Mutations at the interface of a minibinder with a Thioclava DUF218 domain-containing protein

Target sequence: MSTILILGAAVWPDGRPSPALERRTAHALSLWRAGAGSRIVCCGGLGRHAPSEAEVMARLLQEAGVPAEAILREERSTSTYENIAFARACLAEPRVVIVTDPYHAPRAVVIARRLGLEPRADCPDHRASPKARAREGFAWIKLGWWLLRGAPAP

Starting binder, 92 residues: QKKKKKITFQELLDLFDEFMEEYLGEDDDDDDDPIDSRETFRKFMRYMKEKGEGLEFPVDDPDMQLFRRLFALIFGDPDEFEKEMEEWIESQ

The two are predicted to dock like this:
Amino acid sequence: MSTILILGAAVWPDGRPSPALERRTAHALSLWRAGAGSRIVCCGGLGRHAPSEAEVMARLLQEAGVPAEAILREERSTSTYENIAFARACLAEPRVVIVTDPYHAPRAVVIARRLGLEPRADCPDHRASPKARAREGFAWIKLGWWLLRGAPAP
Amino acid sequence: QKKKKKITFQELLDLFDEFMEEYLGEDDDDDDDPIDSRETFRKFMRYMKEKGEGLEFPVDDPDMQLFRRLFALIFGDPDEFEKEMEEWIESQ
Repeated sequence: MSTILILGAAVWPDGRPSPALERRTAHALSLWRAGAGSRIVCCGGLGRHAPSEAEVMARLLQEAGVPAEAILREERSTSTYENIAFARACLAEPRVVIVTDPYHAPRAVVIARRLGLEPRADCPDHRASPKARAREGFAWIKLGWWLLRGAPAP
Repeated sequence: QKKKKKITFQELLDLFDEFMEEYLGEDDDDDDDPIDSRETFRKFMRYMKEKGEGLEFPVDDPDMQLFRRLFALIFGDPDEFEKEMEEWIESQ
């Protein structure tokens, strides 16, 4: 039985979900309704704006009818590595379905595998902006450095 | 004085991360403007200069050569960079 793992994205002013946060949450909801997993872990701590990314996602899921006992909040993380590492502590099984944007999924899968999980990605359709691609590319450089030298993973 | 200090590769990554947050800002999904690698590098060099120290890249560090190549690919051809990284992952 897989756990659905939603990776965090920005919360906008006044606690509104960014488009990324909203689409990831909506996609995870559709997976839950289709029976893809027994639990949803919402990952992401406090960013530029309160409340935490996990709290915003959890609220959206509860408002859409997901039972509270199916939702877990991981609110300490500030990086993709921490999203997955801290969520891992809550998992009964290593099989996870990672929900994030398609351009981000390969890096998330690499991190999850390194942490001993059995991931697959299942993402909403979305094309990366040039800024998102630039950020993701730099994150790959940092991940490569972490794999070689033990630096903090992005 | 003209004495300059080579920063470590980790310090370079930290500076670049700070720069990226400052100059790229939040991604709002509707910004399709292309990013030029040469202009981005020039802006990063200005950012380093504004830090008020005579900082030098760790040019002799093998990791620096990797950083420079990947930087050019990311900001000059992001689709090709993503393909190269996926192939590297598959090869281990």

The site is mainly a helical stretch of the target from Pro130 to Arg149, with basic Lys131, Arg133, Arg135 and Lys142, small Ala134 and Gly137, and hydrophobic Phe138, Trp140, Ile141 and Trp145. All structures and binding effects here are computed and await experimental testing. Each round mutates the incumbent, the best binder so far, and is compared with it.

Round 1 tests Ile74Ala, in the binder's third helix, where isoleucine rests against target Ala134, Gly137 and Ile141. Put simply, the binder is predicted to stick about as tightly as before. Alanine reaches only Gly137, but new contacts elsewhere, including a salt bridge from binder Glu90 to target Arg113, may compensate. The starting design remains the incumbent.

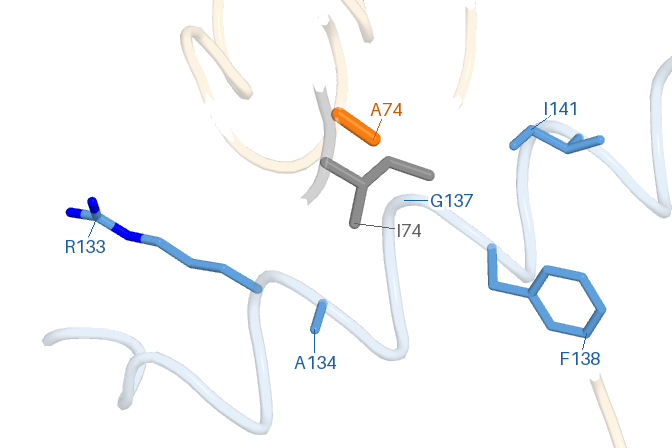
Ile74Ala near target Ala134, Gly137 and Ile141, with the old side chain gray, the new one orange and target residues blue. Each close-up shows one of several predicted models, with close polar atoms joined by dashes; only those that persist from model to model count as bonds in the text.

Round 2 combines Phe16Leu/Gly25Tyr. Phe16, in the first helix, lies against target Phe138, and the backbone of loop residue Gly25 hydrogen-bonds to target Arg135. Predicted binding stays level. Leucine keeps the Phe138 contact, while tyrosine exchanges the hydrogen bond for packing against target Arg48, perhaps an even trade. Neither mutation is kept.

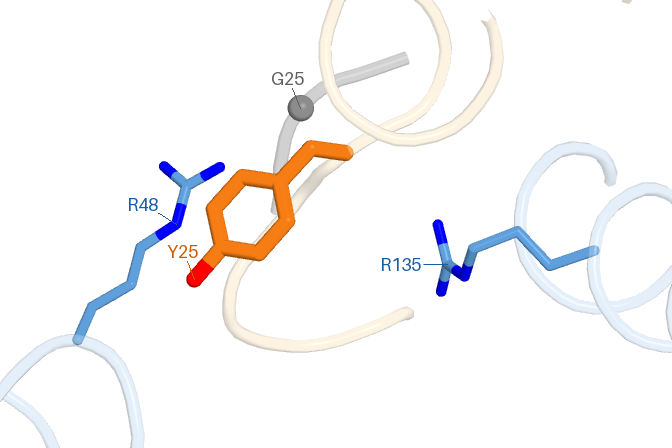
Gly25Tyr with target Arg48 and Arg135.

Round 3 tries Glu21Lys/Ile35Phe. Glu21, in the first helix, only grazes target Arg135, and loop residue Ile35 meets target Pro130 and Lys131. Introducing the pair leaves predicted affinity about the same. Lysine brushes target Arg48 and phenylalanine adds target Ala134, but the pose shifts and binder Asp27 and Asp31 lose polar contacts, possibly cancelling any gain. The incumbent stands.

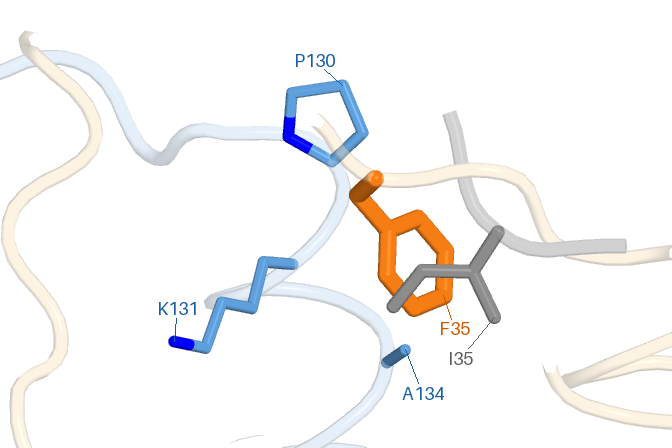
Ile35Phe near target Pro130, Lys131 and Ala134, with the old binder overlaid on the new pose.

Round 4 makes Leu24Ser/Phe67Ala. Leu24, ending the first helix, leans on target Arg135 and forms a backbone hydrogen bond to target Lys131, while Phe67, in the third helix, contacts target Ile141. The pair is a predicted downgrade to binding and is dropped. The complex cannot be modelled reliably. Shrinking two hydrophobic side chains plausibly removes needed packing, though their shares are unknown.

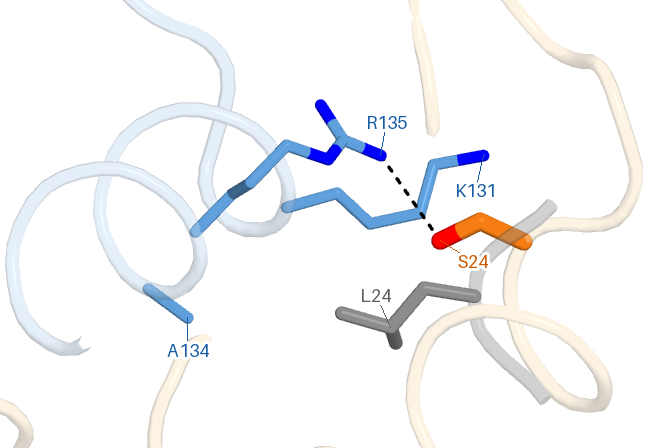
Leu24Ser with target Lys131, Ala134 and Arg135.

Round 5 pairs Asp31Glu/Phe75Tyr. Loop residue Asp31 forms a salt bridge with target Lys131, and Phe75, in the third helix, touches target Ala134. The mutant is expected to stick less tightly and is discarded. Its placement is uncertain, so contacts offer no explanation for the cost of these conservative changes.

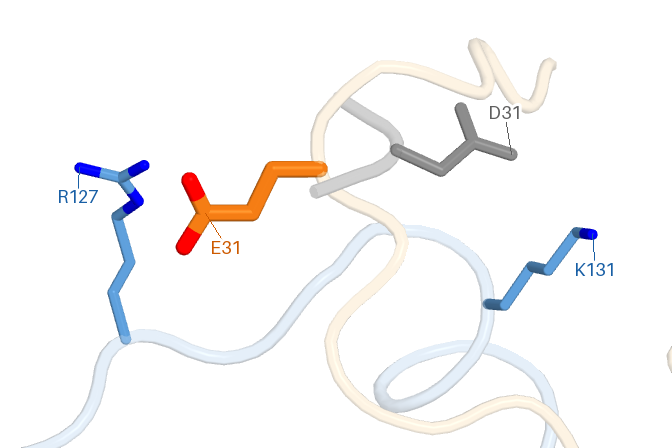
Asp31Glu with target Arg127 and Lys131.

Round 6 introduces Ile74Gln/Met85Phe. Ile74 covers target Ala134, Gly137 and Ile141, and Met85, in the fourth helix, lies on target Trp140. Computed binding drops, and the incumbent stays. No dependable pose emerges. Since alanine is tolerated at 74, lost isoleucine packing seems an insufficient reason; a polar amide on a nonpolar patch, or a rigid ring at 85, may be responsible.

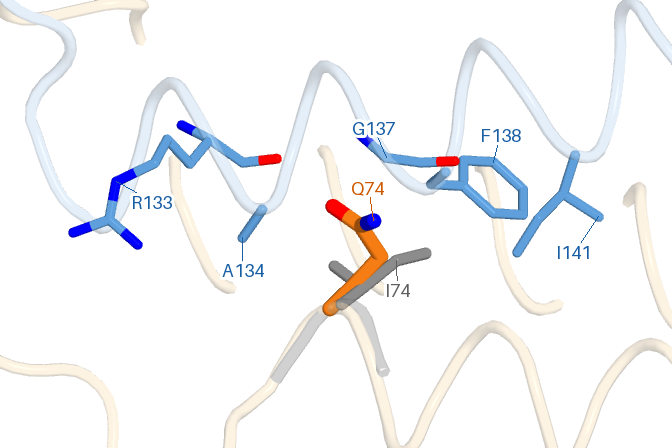
Ile74Gln near target Ala134, Gly137 and Ile141.

Round 7 tests Leu24Trp, replacing the leucine that contacts target Lys131 and Arg135. Introducing it raises predicted affinity, and this design becomes the incumbent. Tryptophan gives up the backbone hydrogen bond but packs against target Lys131, Ala134 and Arg135. Its broad ring probably suits the surface formed by alanine and the aliphatic stems of the two basic residues.

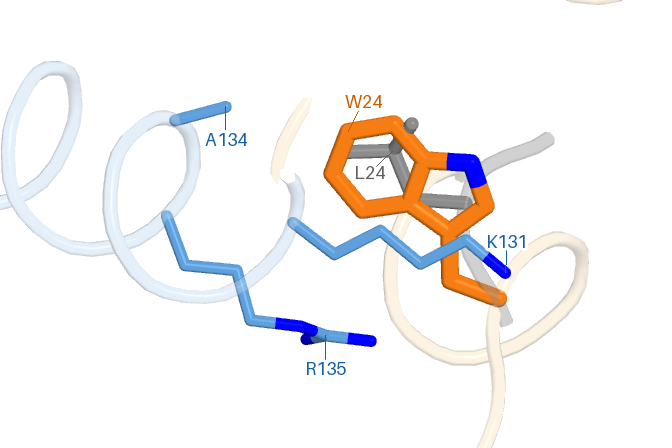
Leu24Trp with target Lys131, Ala134 and Arg135.

Round 8 makes Met20Phe, one helical turn away, where methionine touches target Arg135 and Phe138. The model rates it a downgrade to binding, and Met20 stays. Phenylalanine adds target Ala134 and a backbone hydrogen bond to Arg135, yet binder Trp24 loses its packing on that arginine. The two rings may compete for one patch.

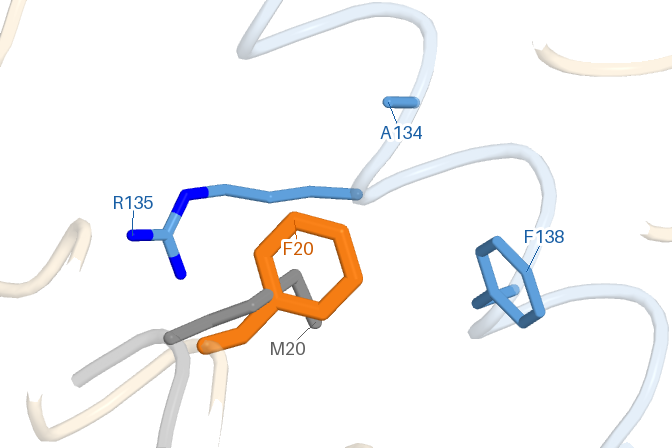
Met20Phe with target Ala134, Arg135 and Phe138.

Round 9 tries Glu82Met, in the fourth helix. Glu82 initially paired with target Arg133 but has no stable partner in the incumbent. The mutant is predicted to stick far more tightly and becomes the incumbent. Methionine settles against target Glu136, Gly137 and Trp140, and binder Pro78 and Asp79 regain contact with Arg133. A flexible nonpolar chain likely fills the space over the glycine, while removing a negative charge near Glu136.

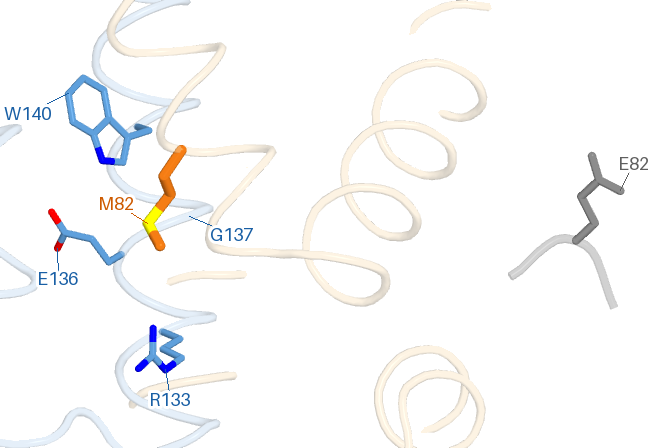
Glu82Met near target Glu136, Gly137 and Trp140, with the old binder overlaid on the new pose.

Round 10 combines Glu21Gly/Phe81Ile. Glu21 now engages target Arg48 through packing, a salt bridge and a backbone hydrogen bond, and Phe81, in the fourth helix, covers target Gly137 and Ile141. Predicted binding drops sharply, and both are rejected. Glycine loses Arg48 and may loosen the helix, while isoleucine keeps the same partners with a smaller surface. Either could account for the loss.

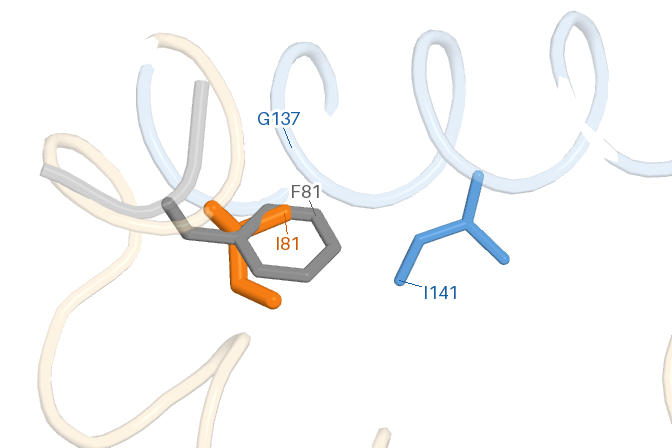
Phe81Ile with target Gly137 and Ile141.

Round 11 makes Phe75Met/Glu86His. Phe75 contacts target Ala134 and Phe138, and Glu86, in the fourth helix, contacts target Trp140. Introducing both raises computed affinity, and they are carried forward. The partners are unchanged, so contacts do not explain the gain. Methionine may fit more easily, or histidine may suit the indole better than a carboxylate does, but neither is tested alone.

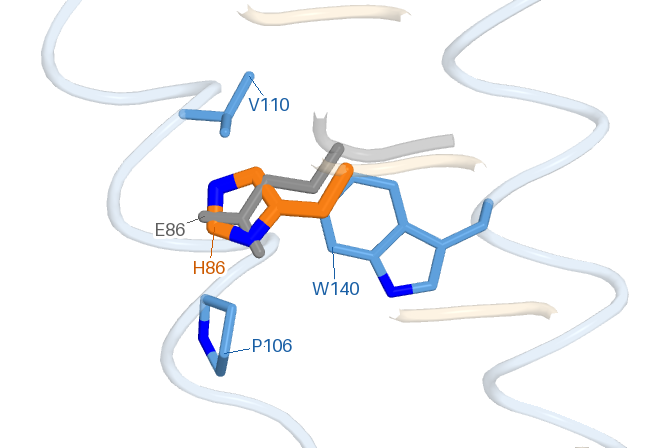
Glu86His with target Pro106, Val110 and Trp140.

Round 12 tests Gln10Lys, in the first helix, where glutamine hydrogen-bonds to target Trp145. The model treats it as neutral for binding. Lysine lies against the same tryptophan, so packing apparently substitutes for the hydrogen bond. Gln10 is retained.

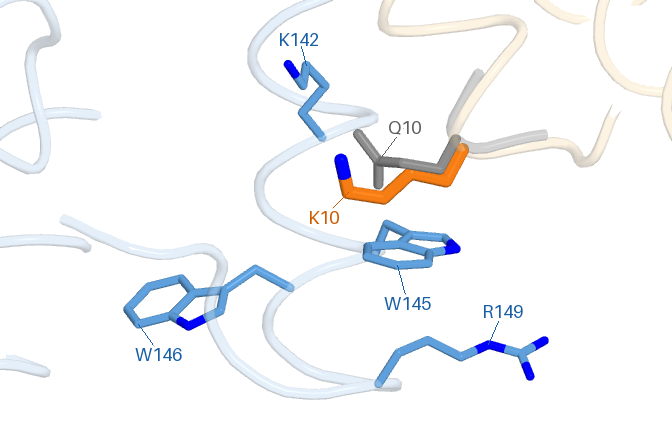
Gln10Lys near target Lys142, Trp145 and Arg149.

Round 13 tries Ile89Leu, late in the fourth helix, where isoleucine meets target Trp140, Leu143 and Leu147. The binder is expected to stick much as before. Leucine keeps these partners and adds target Gly144, suggesting that either isomer serves this hydrophobic patch. Ile89 stays.

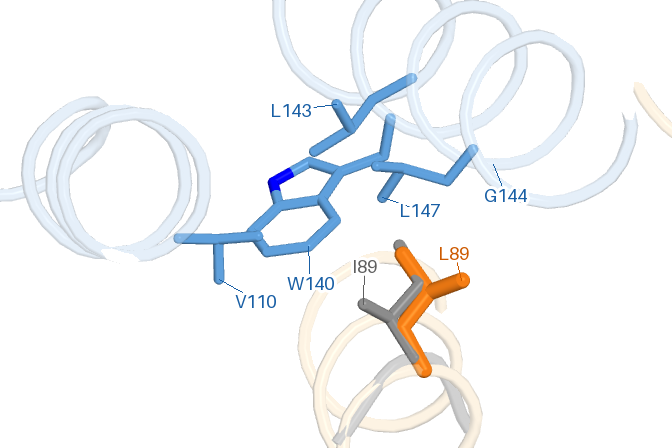
Ile89Leu near target Trp140, Leu143, Gly144 and Leu147.

Round 14 pairs Asp27Gly/Phe71Tyr. Loop residue Asp27 hydrogen-bonds to target Ser129, and Phe71, in the third helix, touches target Phe138. Modelled binding stays level, and neither is adopted. Tyrosine preserves the aromatic contact, while glycine merely skims target Trp12, so the Ser129 bond appears dispensable.

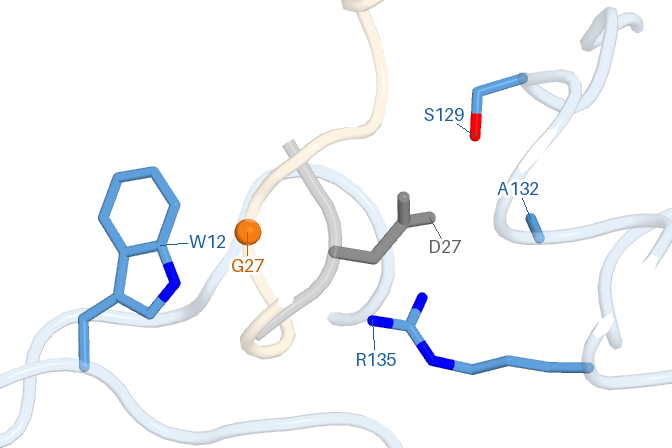
Asp27Gly near target Trp12 and Ser129.

Round 15 makes Asp79Lys, early in the fourth helix, where aspartate forms a salt bridge with target Arg133. Introducing it lowers predicted affinity, and Asp79 stays. Lysine still touches the arginine but brings like charges together, probably turning attraction into repulsion.

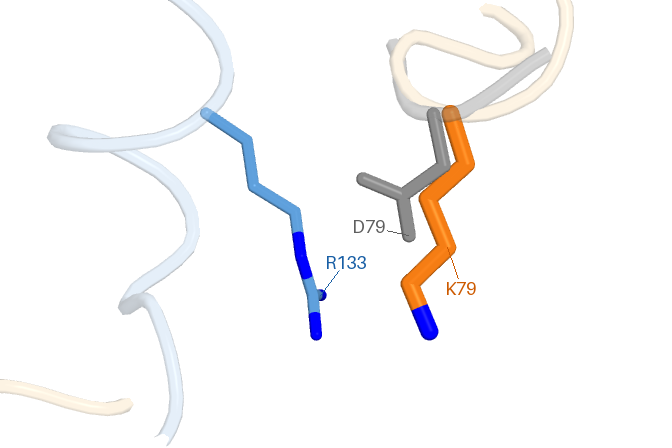
Asp79Lys with target Arg133.

Round 16 tests Asp31Lys, at the loop aspartate paired with target Lys131. This reversal is computed to be neutral for binding and is not kept. Lysine makes only glancing contact with target Ser129 and Pro130. The loop may let it avoid Lys131, and the lost salt bridge seems to matter little.

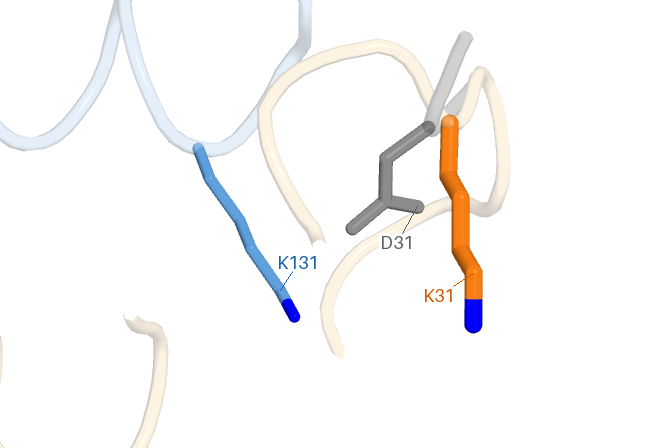
Asp31Lys with target Lys131.

Round 17 combines Met85Ile/His86Arg, both at residues lying against target Trp140. The mutant is predicted to stick less tightly and is set aside. Both replacements still reach Trp140, and arginine adds target Pro106, so contacts leave the loss unexplained. A β-branched residue in the helix, or added positive charge near a basic target, might contribute.

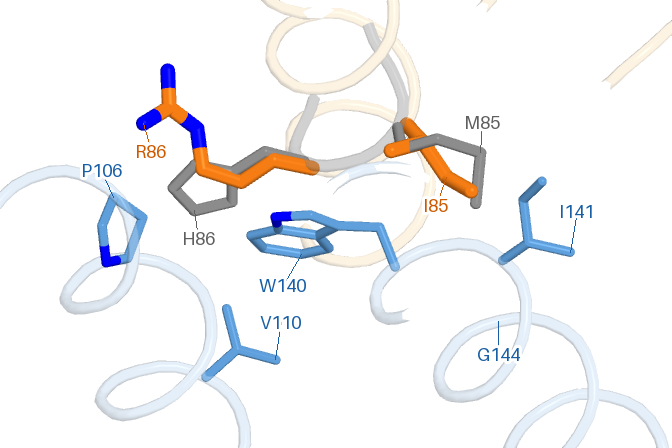
Met85Ile/His86Arg near target Pro106, Val110 and Trp140.

Round 18 tries Glu21Tyr/Asp29Trp. In the incumbent, Glu21 makes a backbone hydrogen bond to target Arg48, while loop residue Asp29 touches target Pro19 and His126 and pairs with target Arg23. Predicted binding holds level, and the incumbent stands. Tyrosine keeps the backbone bond, and tryptophan packs against target Trp12 and Pro19, perhaps offsetting the lost salt bridge.

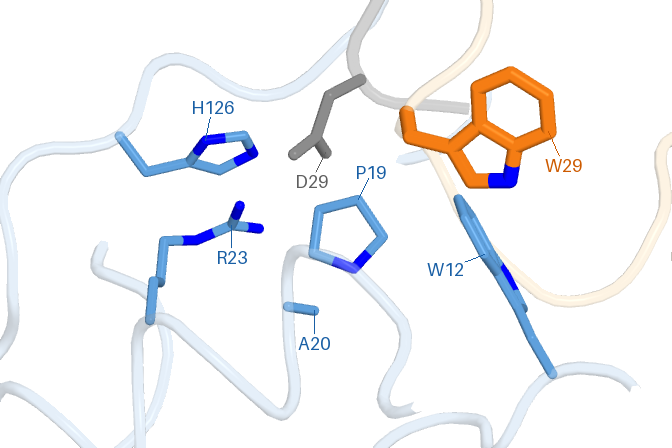
Asp29Trp near target Trp12, Pro19, Arg23 and His126.

The best design carries Leu24Trp/Phe75Met/Glu82Met/Glu86His. It has a confidently modelled interface and is predicted to bind far better than the starting binder.

Final sequence: QKKKKKITFQELLDLFDEFMEEYWGEDDDDDDDPIDSRETFRKFMRYMKEKGEGLEFPVDDPDMQLFRRLFALIMGDPDEFMKEMHEWIESQ

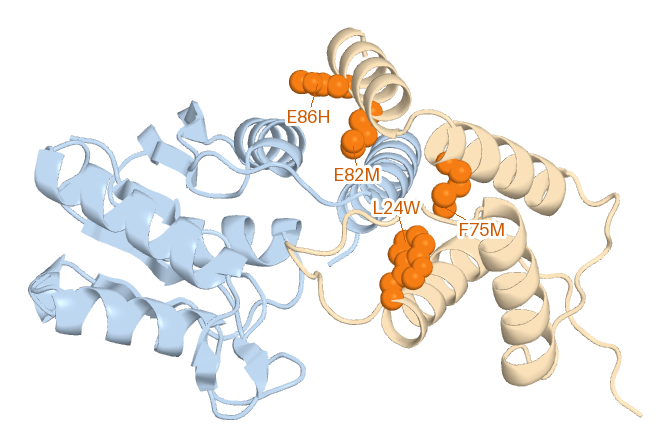
The final complex, with the target pale blue, the binder pale orange and side chains that differ from the start as orange spheres.

The predictions favor a binder that covers the target's helical stretch with well-fitted nonpolar side chains. The clearest preferences are tryptophan at binder position 24, over target Lys131, Ala134 and Arg135, and methionine at 82, over target Gly137 and Trp140. Binder Met75 and His86 are favored as a pair, and methionine is preferred to phenylalanine at 20. An acidic residue suits position 79, opposite target Arg133, whereas the binder's polar contacts at 10, 27, 29 and 31 appear replaceable, and 89 accepts isoleucine or leucine.

The predictions argue against crowding Trp24 with another ring, placing positive charge at 79, and shrinking positions 24 and 67, or 21 and 81, together. They also advise caution in replacing Met85, although that evidence comes only from paired mutations.